The surface covered by this binder, on an AMP-binding enzyme C-terminal domain-containing protein from Xenorhabdus bovienii, was a patch of aromatic side chains bordered by arginines and lysines. The binder was a helical miniprotein of 84 residues. None of these designs was made or assayed, so every structure and outcome here is a prediction.

Target: MYHHYEFLFSLELENILSNYPGILAAAVVAKPDLHWGEVPHAFIELEENSSVTEIELDNYMLSIIARYKRPKGYTFLILPRNTNGKIIKEQLRNIIMNSK

Starting binder: PTPVELYVQAVRDGRPPMQLVPAADQALEALKRKSGRLPQRDVDAVTSTRDEASEAVDNGESPETIAAIFERLGAVLQEVERSQ

Here is the predicted structure of the unmutated complex.
């Protein structure tokens, strides 16, 4: 079983990422890490016709937050939402848990 | 116990880096609230050592090297606390 915790700073990261031009929404979950124990992983939904890249986002995040808070990885996809429009983080954690 | 003491104990307990680095930040913020304002030199000493630790962990440096940096961070936090 992988970690179920959200970092205290997850909301901070989500707010920063969601306000970045070209990003529609972002969700941050914990991913196991050999060296850190766990690290933030960001799931990004882009606006239509957006060209935002992982390298661009990582450079931006390094410029505005403490290094340890920056997501160590990014996955671009359409975020899963329930019928109320809320992002379903459990499905995102399942993606992390099932990855190799 | 103070947030600085909690950080030092977490280092002694061998907690993982993702628990140590936020604990050090919490200790720094607690010191800022207690004093109202810290000298920028003291803030920089804490944050630069924290960032050094983060980079060492990212690079997969030896456990000995990483532990030494977290111990140094504790010493920096303790010195700032004593100077209050």
């Amino acid at each position: 079983m992988y970690h179920h915790y959200e970092f205290l700073f997850s909301l901070e990261l989500e707010n920063i990422l969601s306000n970045y031009p070209g990003i529609l929404a972002a969700a941050v979950v914990a991913k196991p890490d050999l060296h850190w124990g766990e690290v933030p992983h960001a799931f990004i939904e882009l606006e239509e016709n957006s060209s935002v890249t992982e390298i661009e986002l990582d450079n931006y995040m390094l410029s505005i937050i403490a290094r340890y808070k920056r997501p160590k990885g990014y996955t671009f996809l359409i975020l899963p939402r329930n019928t109320n429009g809320k992002i379903i983080k459990e499905q995102l954690r399942n993606i992390i848990m099932n990855s190799k | 116990p103070t947030p600085v003491e909690l950080y030092v104990q977490a280092v002694r307990d061998g907690r993982p880096p993702m628990q140590l680095v936020p604990a050090a930040d919490q200790a720094l913020e607690a010191l800022k609230r207690k004093s109202g304002r810290l000298p920028q030199r003291d803030v920089d000493a804490v944050t630069s050592t924290r960032d050094e630790a983060s980079e060492a962990v990212d690079n997969g440096e030896s456990p000995e090297t990483i532990a030494a940096i977290f111990e140094r961070l504790g010493a920096v936090l303790q010195e700032v606390e004593r100077s209050q």

From binder helix 2, Pro17, Met18 and Val21 gathered around target Trp36, while Val21, Pro22 and Asp25 met target Tyr68. From helix 3, Arg50 lay against that tyrosine, and Ser54, Val57 and Asp58 against the tryptophan. This design was the initial baseline, the best so far against which a step was judged.

The first step, P16N, P17A and S54P, ranked far lower. Binder Pro17 had rested on target Trp36, and Ser54 on Trp36 and Arg67, but the variant could not be placed reliably. A proline inside helix 3 may have distorted it, though the three swaps were not separated.

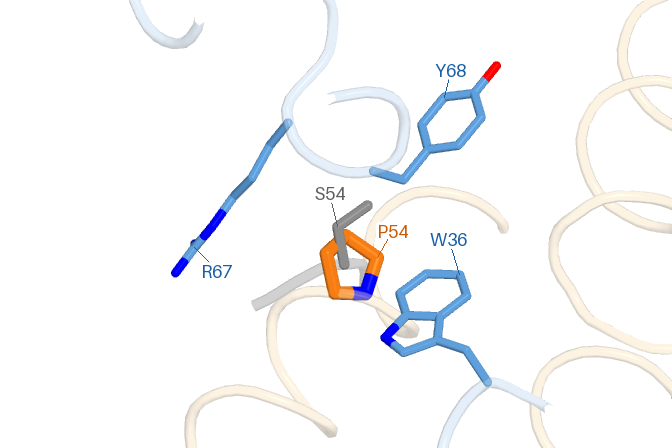
S54P beside target Trp36, Arg67 and Tyr68, with the old side chain gray, the new one orange and target residues blue. Only one of the repeated predictions is pictured each time, with dashes for its possible hydrogen bonds; only those that persist from model to model count as bonds in the text.

With E55D and D58G, predicted affinity was lower. Binder Glu55 had only grazed target Arg67, whereas Asp58 had hydrogen-bonded to target Trp36 and formed salt bridges with Arg67, Arg70 and Lys72. Glycine has no side chain to do this, which may be why no dependable binding mode emerged.

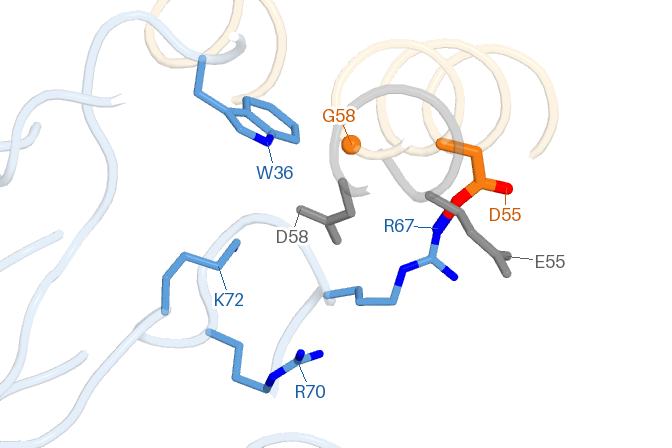
D58G and E55D with target Trp36, Arg67, Arg70 and Lys72.

M18L with D25E gave a much poorer predicted binder. Binder Met18 had spread across target Phe7, Phe9, Trp36, Glu38 and Val39, and Asp25 had hydrogen-bonded to target Tyr68. Both swaps were conservative, yet the complex became uncertain, suggesting that shape or reach mattered at one or both positions.

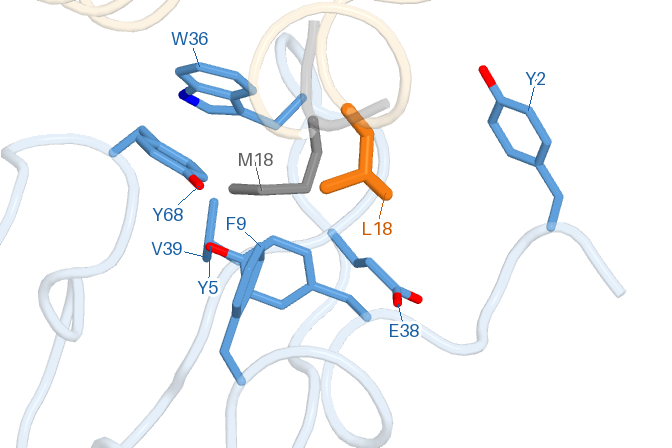
M18L among target residues including Phe9, Trp36, Glu38 and Val39.

G60N, on its own, ranked higher. The binder's loop glycine had scarcely reached target His35, while asparagine lay against the ring and hydrogen-bonded to it, apparently extending the interface at its edge. This became the baseline.

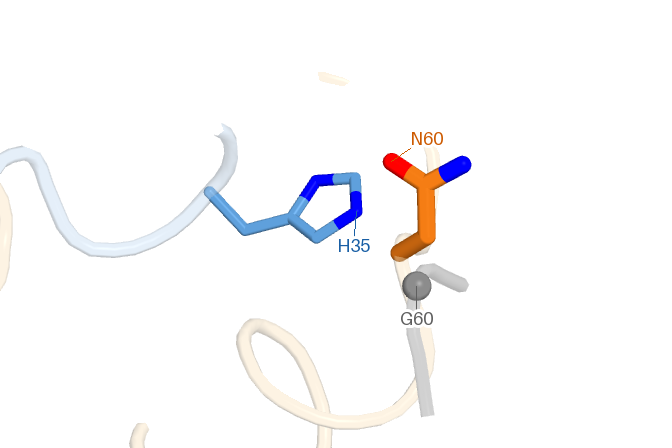
G60N next to target His35.

V21S was expected to hurt badly. Binder Val21 had touched both target Trp36 and Tyr68, and with serine there was no convincing docked arrangement. In this background, a small hydroxyl group was probably a poor substitute for nonpolar contact with both rings.

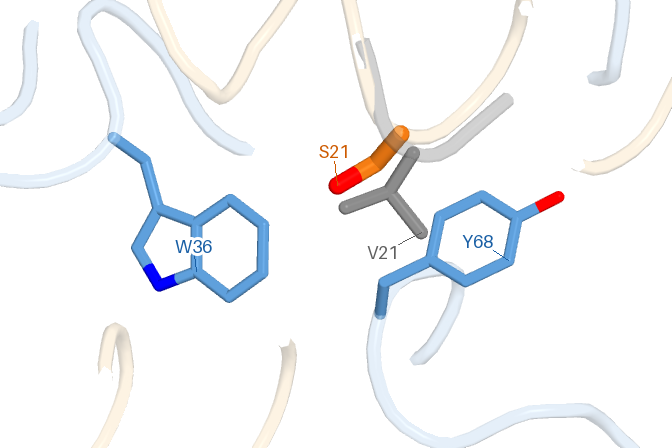
V21S laid onto the earlier design's pose, with target Trp36 and Tyr68.

P22I, F70Y and V76I together raised predicted affinity greatly. Binder Pro22 had touched target Tyr68, but isoleucine settled against target Phe7 and Phe9, natural partners for a branched hydrocarbon. In binder helix 4, Tyr70 only brushed target Trp36 and Ile76 made no lasting contact, so Ile22 was the likeliest contributor, though it was not isolated. Elsewhere, binder Glu55 gained contact with target Arg67, while Met18 left target Phe9 and Val21 left Trp36. All three swaps were carried forward.

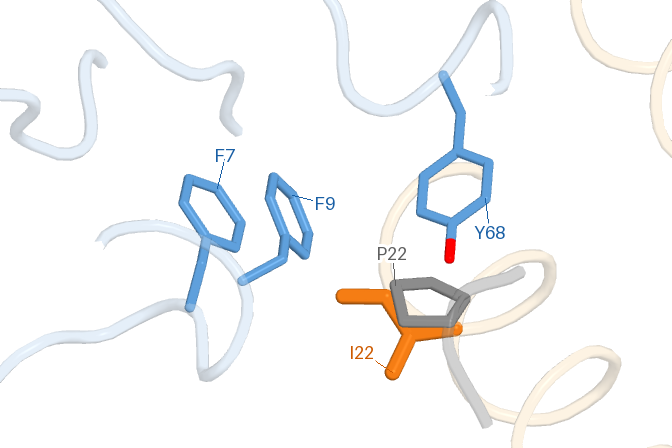
P22I with target Phe7, Phe9 and Tyr68.

The next step, R50T, D58W and N60Q, strongly underperformed in silico. Binder Trp58 still lay against target Trp36, Arg70 and Lys72, but without the aspartate's hydrogen bond or salt bridges. Thr50 no longer reached target Tyr68, and Gln60 touched target His35 without bonding to it. Added bulk apparently did not make up for these losses.

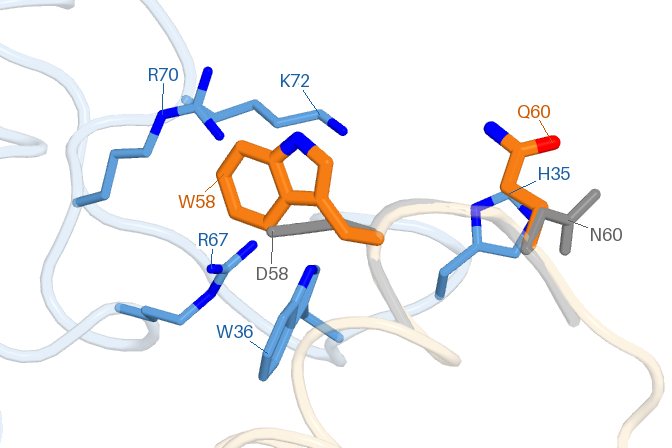
D58W and N60Q with target His35, Trp36, Arg67, Arg70 and Lys72.

Predicted affinity was far lower with V57S and D58S. Binder Ser57 kept target Trp36 but lost His35, and Ser58 was left skimming the tryptophan with no charge to offer the basic cluster. A new salt bridge from binder Glu55 to target Arg67 was evidently not enough to compensate.

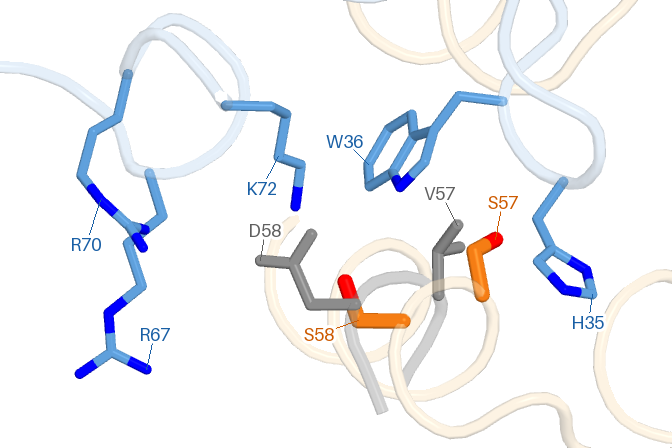
D58S and V57S with target His35, Trp36, Arg67, Arg70 and Lys72.

K32R, S54D and D58E ranked far below the baseline. Binder Glu58 preserved the hydrogen bond to target Trp36, but of the salt bridges it kept only that to Lys72. Binder positions 54 and 55 both lost target Arg67, and position 32 stayed out of contact. Where the negative charge sat seemed to matter more than how much there was.

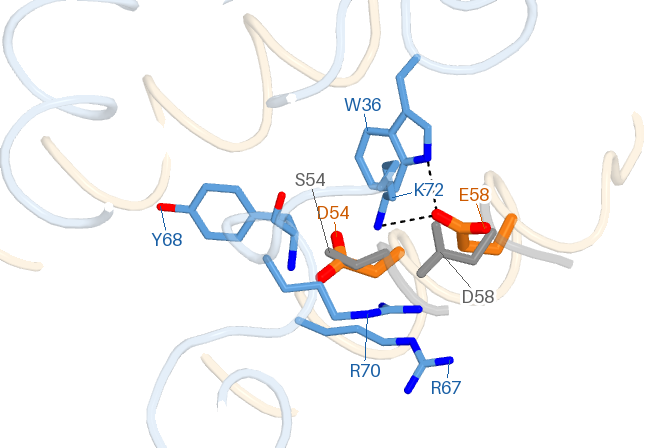
D58E and S54D with target Trp36, Arg67, Tyr68, Arg70 and Lys72.

Combining M18R, R50M and E55Q made a far poorer predicted binder. Binder Arg18 kept the backbone hydrogen bond to target Trp36, but traded packing against Phe7 and Trp36 for Phe9 and Pro40. Met50 and Gln55 held their predecessors' contacts. Binder Asp25 gained a salt bridge to target Lys69, while Asp58 lost its bridge to Arg67. That loss, or a charge placed among aromatic rings, could have been responsible.

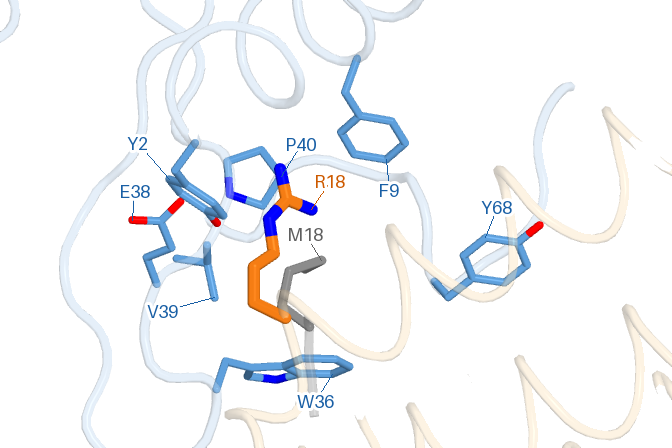
M18R among target residues including Phe9, Trp36, Glu38 and Pro40.

I22E with D25H lowered predicted affinity sharply. Binder Glu22 stayed on target Phe7 and Phe9 and even added hydrogen bonds to target Tyr5 and the Leu8 backbone, but His25 lost the aspartate's bond to target Tyr68. The new bonds probably did not repay that loss and the cost of stripping water from a carboxylate beside phenylalanines.

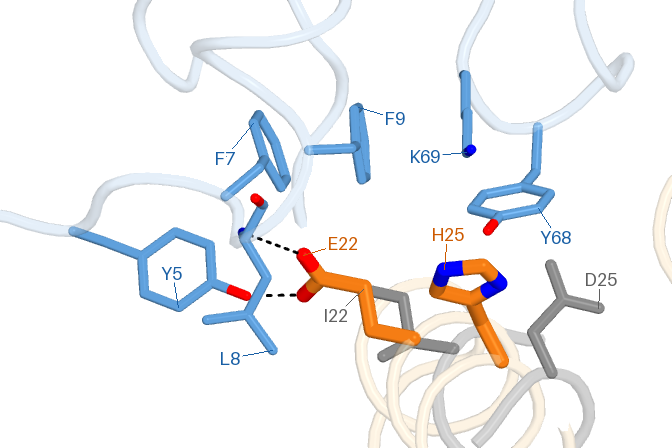
I22E and D25H with target Tyr5, Phe7, Leu8, Phe9, Tyr68 and Lys69.

M18N and D51Q were expected to hurt severely. Binder Asp51 had been only marginally in touch with target Arg67, whereas Met18 had covered target Phe7, Trp36 and Glu38. The variant gave no trustworthy complex to inspect, but replacing the long nonpolar methionine with a short amide was the more plausible cause.

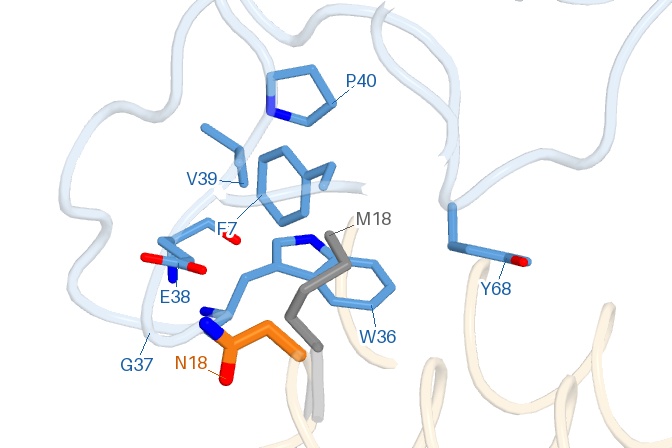
M18N laid onto the earlier design's pose, with target residues including Phe7, Trp36 and Glu38.

A step with P16L, E55K and V57N ranked much lower, and its position on the target was unresolved. Binder Glu55 had leaned on target Arg67, which a lysine might repel, and Val57 had given target His35 and Trp36 a nonpolar surface. Binder Pro16 had made little contact, but may have shaped its loop.

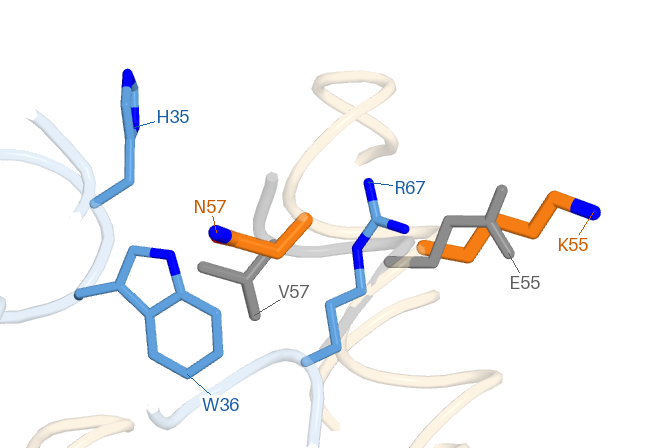
V57N and E55K laid onto the earlier design's pose, with target His35, Trp36 and Arg67.

D51E left predicted affinity essentially unchanged. The longer side chain turned a glancing contact into a hydrogen bond with the backbone of target Arg67, and binder Met18 and Ile22 picked up target Tyr68. The contacts did not explain why this brought no gain, and the baseline kept Asp51.

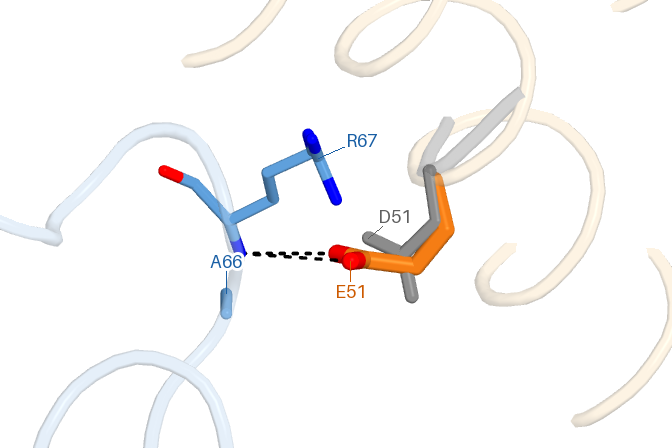
D51E beside target Ala66 and Arg67.

P16S with R50L underperformed in silico by a wide margin. Locally little changed: binder Ser16 remained peripheral and Leu50 still met target Tyr68. Elsewhere, however, binder Met18 lost target Phe7, and Ser54 and Glu55 lost target Arg67, while new contacts formed with target Tyr5, Lys69 and the Tyr68 backbone. The binder may have shifted into a less favorable seat.

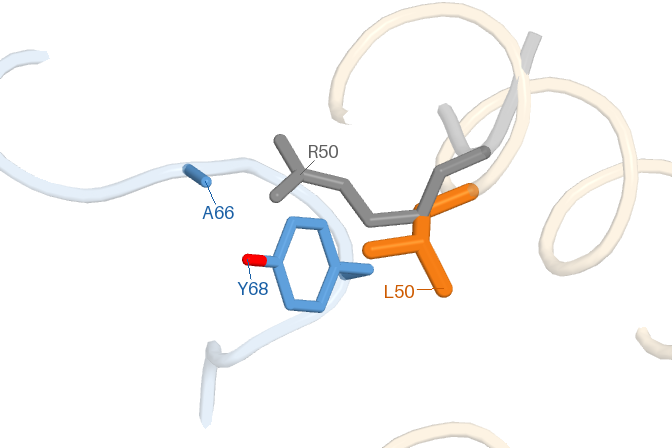
R50L beside target Ala66 and Tyr68.

V21S with S54A produced a better predicted binder. Binder Ala54 kept target Trp36 and Arg67 and added Tyr68, while Ser21 held the valine's contact with that tyrosine. Binder Met18 exchanged target Glu38 for Tyr68. V21S alone had been very costly earlier, but in this baseline Val21 no longer touched target Trp36, so there was perhaps less to lose. Alternatively, alanine, which favors helices and suits aromatic neighbors, may have outweighed a remaining penalty. Both swaps entered the baseline.

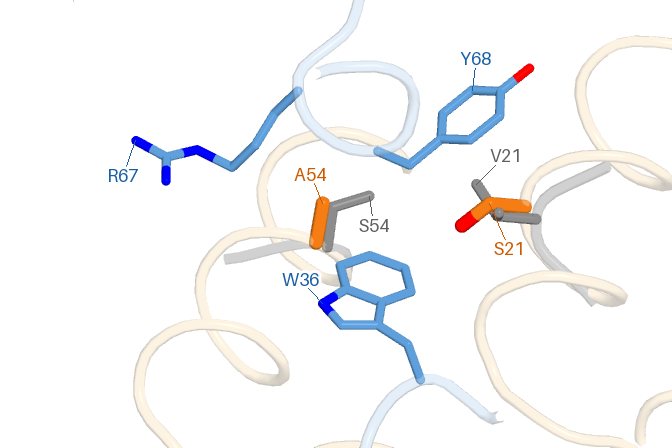
S54A and V21S with target Trp36, Arg67 and Tyr68.

D25N, V57W and N60L ranked far lower. Binder Asn25 lost the hydrogen bond to target Tyr68, and Leu60 came away from target His35. Trp57 also left the histidine, lying instead against target Trp36 and Lys72. Binder Asp58 lost both its bond to and its packing against target Trp36, possibly crowded out by the large new ring next door.

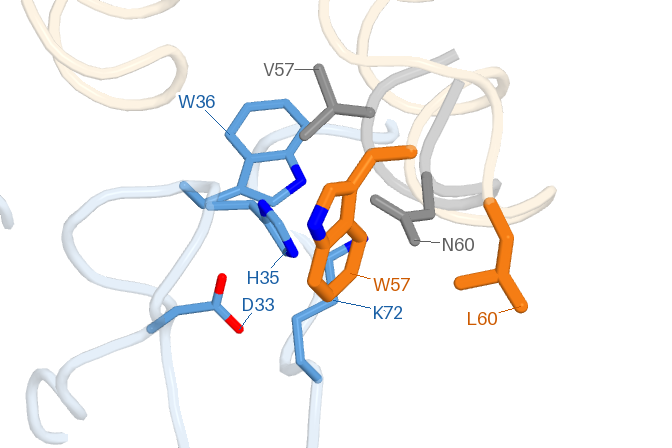
V57W and N60L with target Asp33, His35, Trp36 and Lys72.

The best design overall therefore carried V21S, P22I, S54A, G60N, F70Y and V76I. It ranked far higher than the start, and its interface was predicted with confidence.

Final binder: PTPVELYVQAVRDGRPPMQLSIAADQALEALKRKSGRLPQRDVDAVTSTRDEAAEAVDNNESPETIAAIYERLGAILQEVERSQ

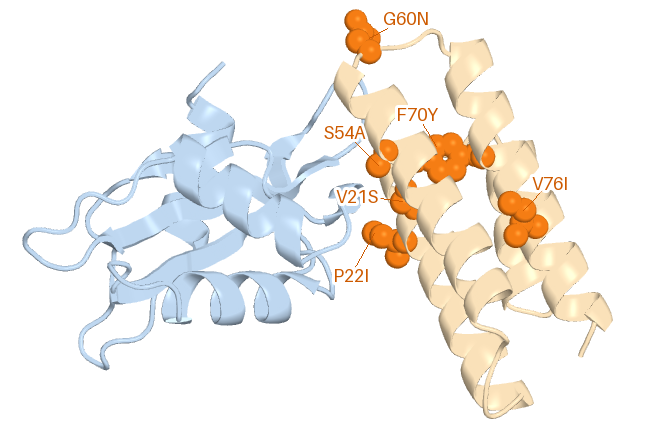
The whole final complex, with the target pale blue, the binder pale orange and side chains that differ from the start as orange spheres.

Against this target, the predictions favored a binder that surrounded Trp36 and Tyr68 and engaged the groups on either side of them. On binder helix 2, that meant Pro17 against the tryptophan, a flexible nonpolar Met18 with its backbone bonded to it, a hydrophobic Ile22 on target Phe7 and Phe9, and Asp25 hydrogen-bonded to the tyrosine. On helix 3, it meant Arg50 along the tyrosine, compact nonpolar side chains at 54 and 57, and Asp58 linking the tryptophan to target Arg67, Arg70 and Lys72. Binder Asn60, bonded to target His35, was the only gain traced to a single swap, and Ser21 was favored only alongside Ala54 in the later background.

The predictions disfavored every variant that replaced binder Met18, Asp25, Arg50, Val57 or Asp58, even with a close chemical relative, as well as those with proline or aspartate at 54 or a carboxylate at 22. Those swaps all came in combinations, so their individual costs remained uncertain. Overall, side chains of fitting length and chemistry fared better in silico than extra bulk or extra charge.